# Fitting a minibinder to a ferredoxin

The surface this binder covers, on a ferredoxin from Alphaproteobacteria, runs across several strands and onto neighbouring helices and loops. It mixes aromatic and aliphatic side chains with charged ones and exposed backbone.

Target sequence: MYVILTSKIGQFRTEIVDGLKPLASYDYLFYGTKKATFVIAELVKDTKIRVIDEAWSPPIVNEVPSKFLEKFETPERAFSELQHLTTFGHMDTALRKL

Starting minibinder, 90 residues: QLVDLVFEAADRDEDGNIYLLFDARVYDKDATQDEAEEEAKKALRERFGIKTVFFQLGRREKGAIRLRIVANASEDEYDRVREIYPDAEQ

The two are predicted to dock like this:
Amino acid sequence: MYVILTSKIGQFRTEIVDGLKPLASYDYLFYGTKKATFVIAELVKDTKIRVIDEAWSPPIVNEVPSKFLEKFETPERAFSELQHLTTFGHMDTALRKL
Amino acid sequence: QLVDLVFEAADRDEDGNIYLLFDARVYDKDATQDEAEEEAKKALRERFGIKTVFFQLGRREKGAIRLRIVANASEDEYDRVREIYPDAEQ
Repeated sequence: MYVILTSKIGQFRTEIVDGLKPLASYDYLFYGTKKATFVIAELVKDTKIRVIDEAWSPPIVNEVPSKFLEKFETPERAFSELQHLTTFGHMDTALRKL
Repeated sequence: QLVDLVFEAADRDEDGNIYLLFDARVYDKDATQDEAEEEAKKALRERFGIKTVFFQLGRREKGAIRLRIVANASEDEYDRVREIYPDAEQ
């Protein structure tokens, strides 16, 4: 099964942990400004995802159950969902593969 | 109603932290992802007092943006959720 890990600039970031195999990473640009980073990864076993809340100093780590993540059957379906989310008609948005 | 929230699951970790899973639909066909997220945060705060949320990828549907939301909740906030969703999965 495949998942999308989200990090939002100035809000929170998601770290790769044991049980996740990263496949591809993308920056999300809104009118040329980086707003988020997405990582498509294979979930190879149940794990706790590290979500670091950057609204705090020092930041607070949340261990979110991987069972809460939306699952995709293929990396292509995960990428199709990512494209669908980031396509807004007249607005200047882009996914930049890293 | 602009935001429709569905509580789906809860998990409590070894340290007693509470994580709640919500499915939300924000009915605003012209909203950006960020705008939809702000409306969902507002709904969670107003209904349950929940302030700490993380968004998984949202999906645009006909007339709405669907969001998958993980909340870190206090015991009191979780109690308020259970008052509305008494049979929610734990």

All structures and binding outcomes here come from computed models of the complex, not from measurements. Each trial alters the best design so far, called the template, and its substitutions are kept only if predicted binding improves.

## Trial 1: D13N and Y19F

It seems from the model that this variant binds about as strongly as the template. Binder N13 gains hydrogen bonds to target K48 and the E63 backbone. Binder F19 loses tyrosine's bond to that backbone but adds contact with target V64 and F68, so gains and losses may cancel.

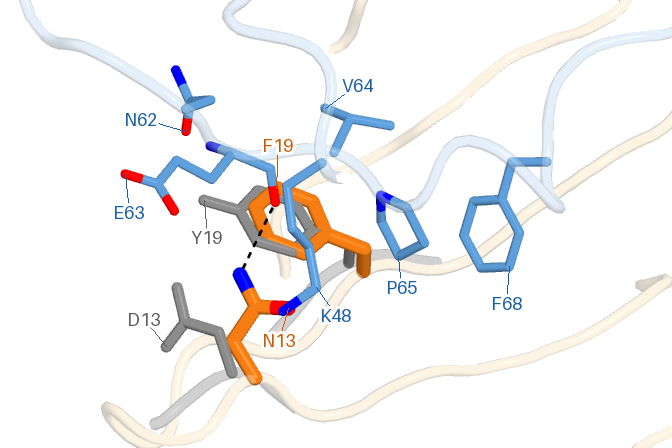
D13N and Y19F, with old side chains gray, new ones orange, and target residues including K48, E63 and F68 blue. Here and below, any dashes link polar atoms that lie close in one sampled model; the discussion ignores those that don't recur across predictions.

## Trial 2: L21I and A31L

After L21I and A31L, the binder is predicted to bind far more loosely. In the template, L21 on strand 2 rests against target F68, while loop residue A31 grazes target F88. The variant cannot be placed reliably, leaving the cause unclear.

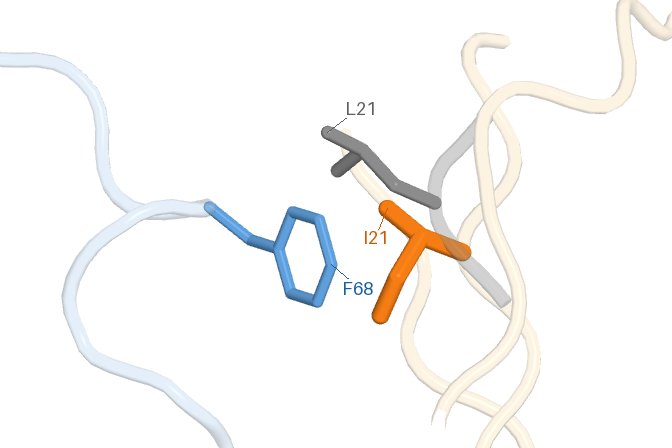
L21I beside target F68.

## Trial 3: A31V and R59K

The thing to know about this pair is that it leaves predicted binding essentially alone. Binder V31 finds no lasting partner. On strand 3, lysine preserves the positive charge and the salt bridge to target E81, adding another to E70.

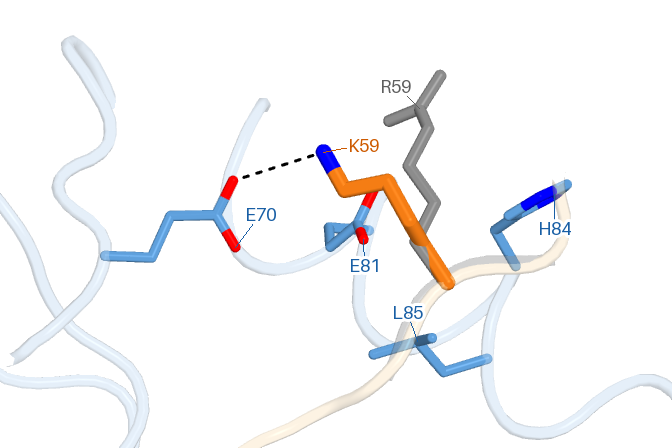
R59K with target E70, E81, H84 and L85.

## Trial 4: D11S and L21P

This variant seems, in prediction, to bind much less strongly, and its position is uncertain. Serine removes the charge that pairs with target K48 and K67. Proline replaces the leucine touching target F68 and may distort strand 2. Either could be responsible.

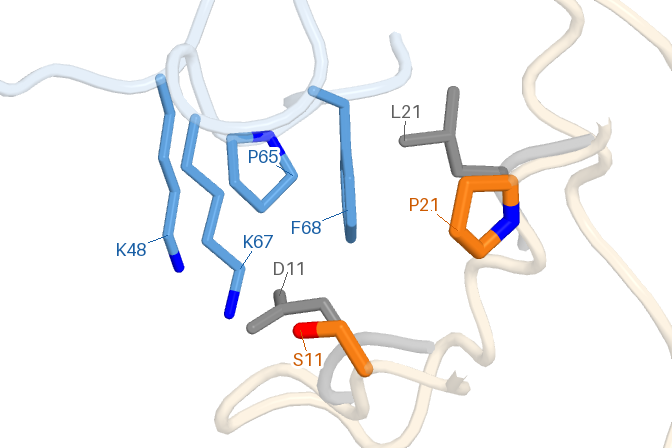
D11S and L21P with target K48, P65, K67 and F68.

## Trial 5: L21A and D34L

After these substitutions, expected binding is far looser, with no dependable model of the complex. Alanine shortens the reach toward target F68, and leucine on helix 1 cannot form aspartate's salt bridge to target K8. Their effects cannot be separated.

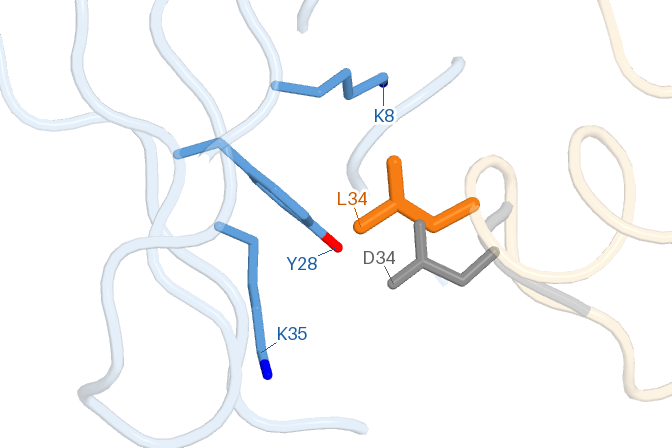
D34L near target K8, Y28 and K35.

## Trial 6: Q33L and V70I

The thing to know about Q33L with V70I is that it strengthens the predicted interaction, so both enter the template. Binder L33 keeps target F88 but lets go of L85. On strand 4, I70 still meets target V64 and F68, perhaps filling that hydrophobic patch better. Binder Q56 also gains a backbone hydrogen bond to target T6. Neither substitution can claim the credit alone.

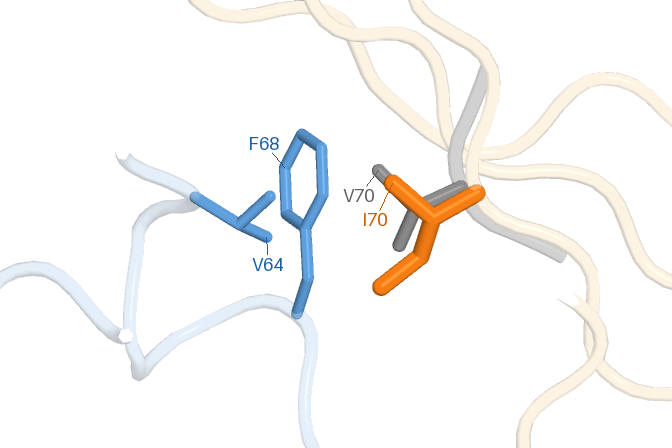
V70I against target V64 and F68.

## Trial 7: Y19E and R68Y

It seems that this variant binds much less strongly in the model. Binder Y19 lies along target residues N62 to P65 and bonds to the E63 backbone, whereas glutamate only skims that strand. Tyrosine at binder position 68 loses arginine's hydrogen bond to the target F68 backbone.

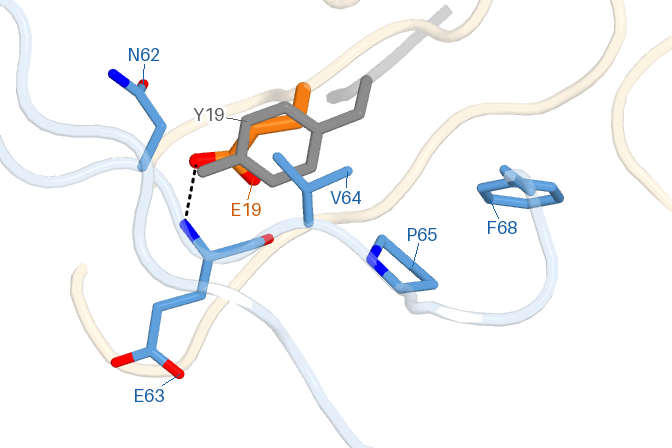
Y19E with target N62, E63, V64, P65 and F68.

## Trial 8: Y19E

After Y19E alone, the binder is expected to bind more loosely, though the drop is smaller than with R68Y included. Close packing and the bond to target E63 again disappear. Since phenylalanine is tolerated in trial 1, the ring probably matters more than the hydroxyl.

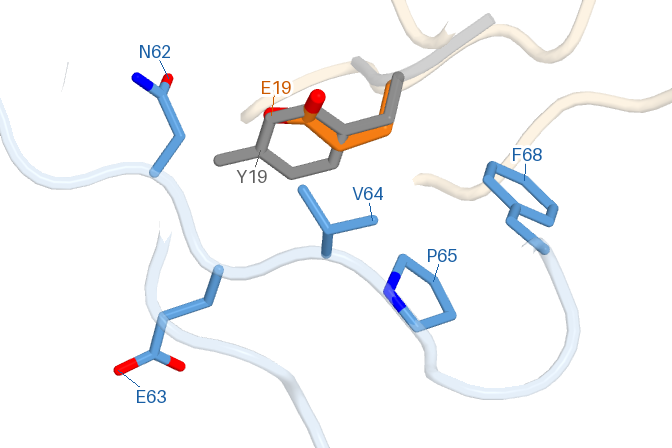
Y19E alongside target N62 to P65 and F68.

## Trial 9: F54S

The main point about F54S is that it greatly weakens the predicted interaction. This strand 3 phenylalanine nestles among target F12, V51, D53 and N62. Small, polar serine reaches only F12, probably leaving much of that surface uncovered.

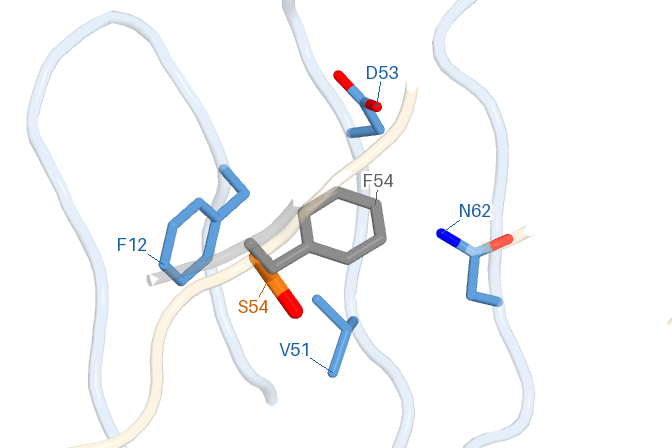
F54S among target F12, V51, D53 and N62.

## Trial 10: I69V

The modelled I69V variant seems to bind about as strongly as the template. Neither side chain at this strand 4 position engages the target consistently, which may explain why losing a methyl group matters little.

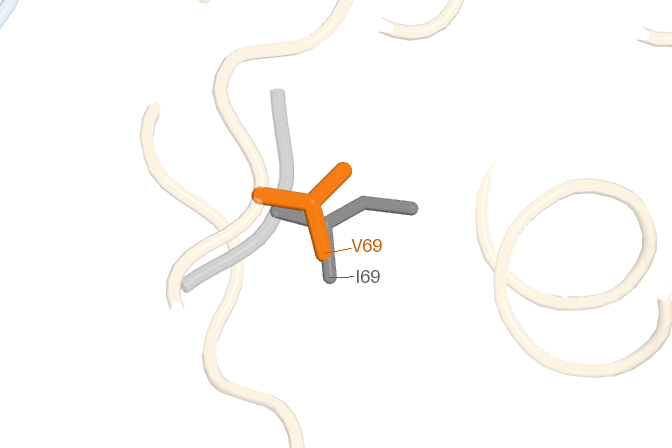
I69V, with no target residue near enough to draw.

## Trial 11: R68Y

After R68Y alone, predicted binding is far looser. Tyrosine on strand 4 still touches target E70, but the hydrogen bond to the target F68 backbone goes, as does binder R59's salt bridge to target E81. Arginine's long, flexible reach probably serves that backbone in a way a rigid ring cannot.

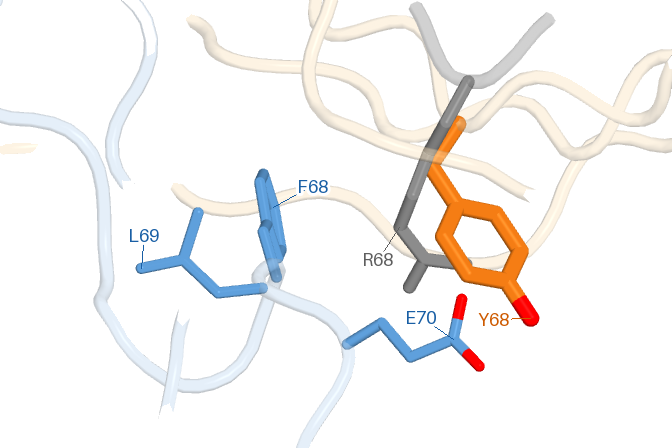
R68Y with target F68, L69 and E70.

## Trial 12: F55P

The thing to know about F55P is that it greatly strengthens the predicted interaction, and it joins the template. Phenylalanine only brushes target T6, K8 and F12, while proline settles against F12. Binder R59 gains contacts with target E70, K71 and F72, although binder D11 and Y19 lose some of theirs. Proline often disrupts strands, but here it may hold strand 3 in a shape that suits the target.

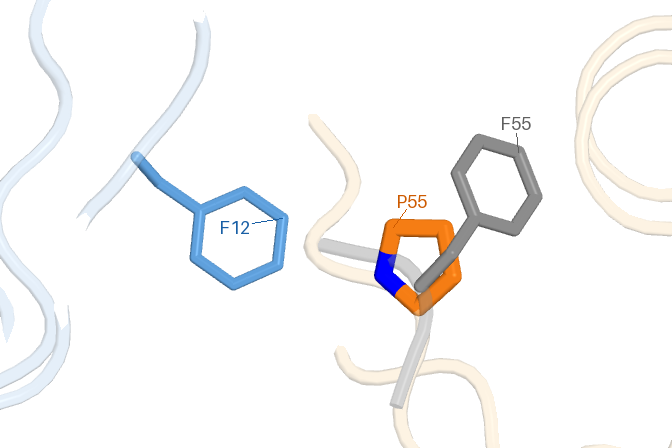
F55P beside target F12.

## Trial 13: D34Y and I70K

This variant seems to bind far less strongly, and the prediction settles on no trustworthy arrangement. Tyrosine removes a charge partner for target K8, and lysine brings a charge to the hydrophobic spot facing target V64 and F68. Both are plausible costs.

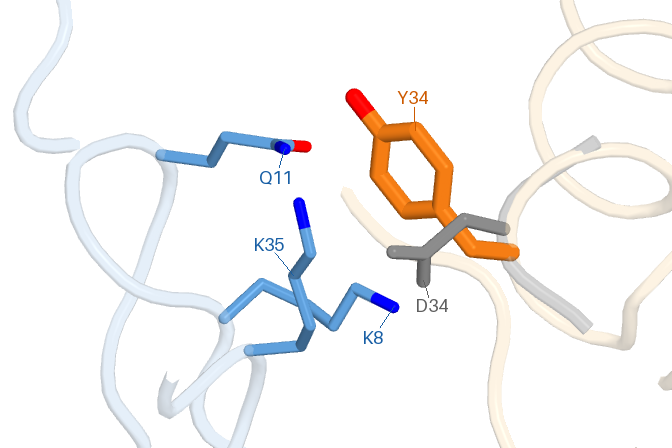
D34Y, laid onto the template's pose, near target K8, Q11 and K35.

## Trial 14: L21I and F54P

After L21I and F54P, computed binding is much looser. Binder I21 still touches target F68, while P54 keeps target F12 and V51 but loses D53 and N62. That echoes F54S, though L21I may contribute too.

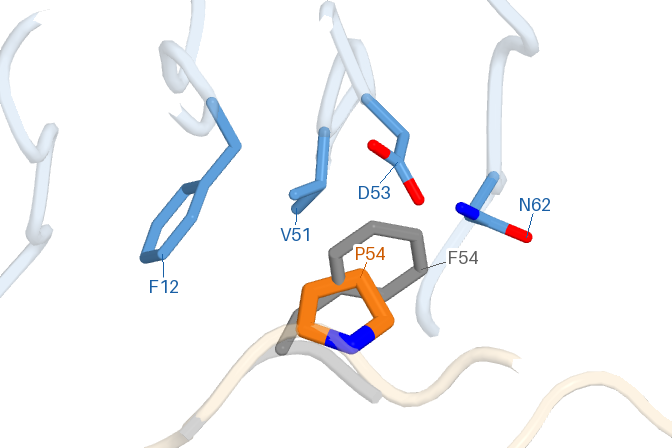
F54P with target F12, V51, D53 and N62.

## Trial 15: R60W

What matters about R60W is that it weakens the predicted interaction. On strand 3, the template's R60 hydrogen-bonds to the backbone of target H84 and T87 and lies against H84 and F88. Tryptophan retains only F88, suggesting that bulk cannot replace those polar links.

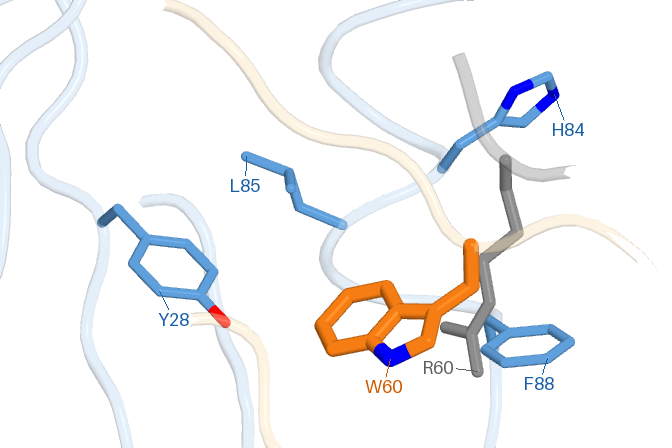
R60W, with the old binder laid onto the new pose, near target Y28, H84, L85 and F88.

## Trial 16: R59T

It seems that R59T binds about as strongly as the template in the model. Threonine keeps target E81 but gives up E70, K71 and F72. Relief from repulsion by target R77 may compensate, or those contacts may simply add little.

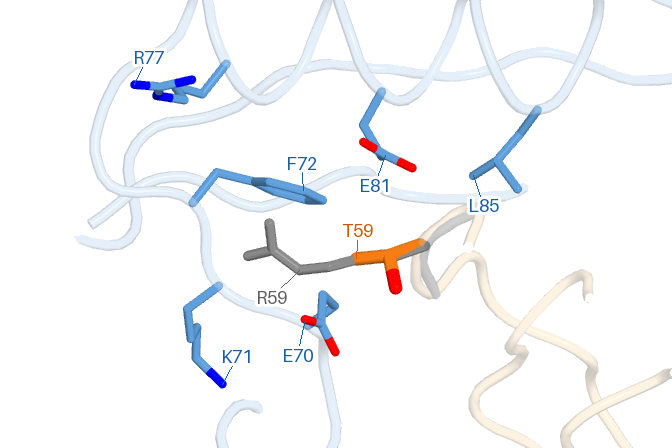
R59T with target E70, K71, F72, R77 and E81.

## Trial 17: G58W and R59M

After this pair, the binder is predicted to hold more loosely. Tryptophan reaches target T6, K8 and F38, but neighbouring binder L57 loses target F38 and L85. Methionine touches target E70 and E81 without a salt bridge. Given the tolerance at binder position 59, crowding by tryptophan is plausible but unproven.

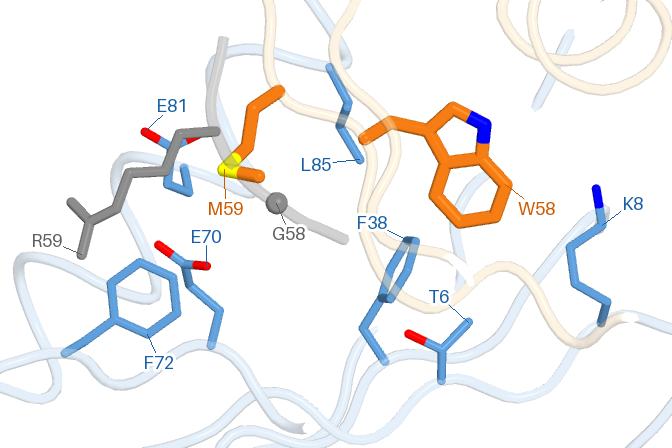
G58W and R59M with target residues including T6, K8, F38, E70 and E81.

## Trial 18: D34E and L57M

The thing to know about D34E with L57M is that it weakens the modelled interaction. Glutamate keeps the charge but trades the salt bridge with target K8 for contact with K35. Methionine keeps target I4 and L85 while swapping F38 for L82. Length and shape may matter at either site.

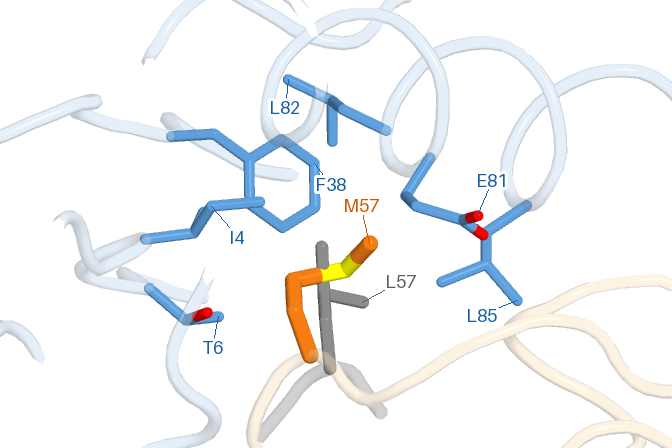
L57M among target I4, F38, L82 and L85.

## Trial 19: E37G

E37G seems, by prediction, to bind less strongly than the template. Glycine removes a salt bridge to target K8 and may also loosen helix 1. Elsewhere, binder R66 loses its pairing with target E70.

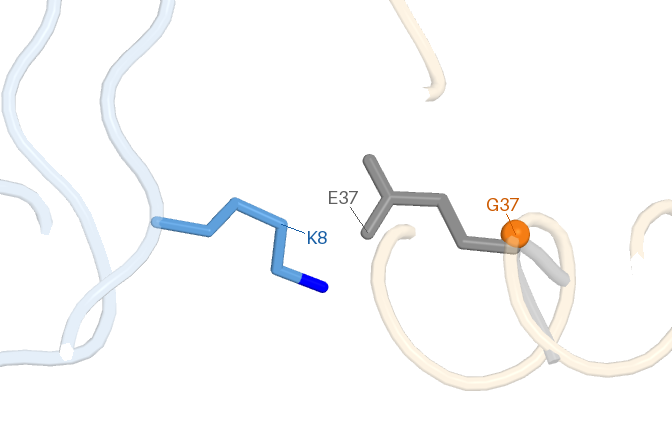
E37G beside target K8.

## The resulting design

The best design carries Q33L, F55P and V70I. It is predicted to bind far better than the start, with a confidently modelled interface.

Final sequence: QLVDLVFEAADRDEDGNIYLLFDARVYDKDATLDEAEEEAKKALRERFGIKTVFPQLGRREKGAIRLRIIANASEDEYDRVREIYPDAEQ

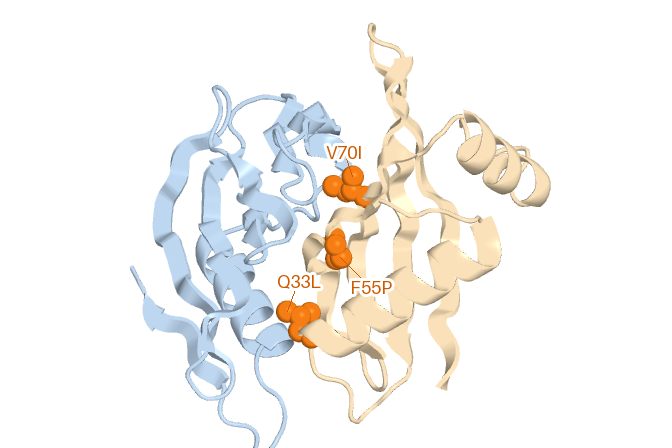
The final complex, with the target pale blue, the binder pale orange, and the Q33L, F55P and V70I side chains as orange spheres.

## What this target wants

The predictions favor a hydrophobic centre on binder strand 3: phenylalanine at 54 and proline at 55, both against target F12. They also favor an aromatic ring at binder position 19, along target N62 to V64. Binder L21 and I70 cover target F68, L33 meets target F88, and L57 fits among target I4, F38 and L85, though support for these aliphatic choices comes only from paired substitutions.

Around that centre, the models prefer arginines at binder positions 60 and 68 to reach the target backbone, and acids facing target K8: glutamate at binder position 37 and probably aspartate at 34. Binder positions 59 and 69 allow some variation.

The predictions argue against shrinking binder F54, putting an acid at 19, replacing R60 or R68 with aromatics, or removing the charge at 37. More tentatively, they discourage disturbing binder L21, adding bulk at 58 or placing a charge at 70.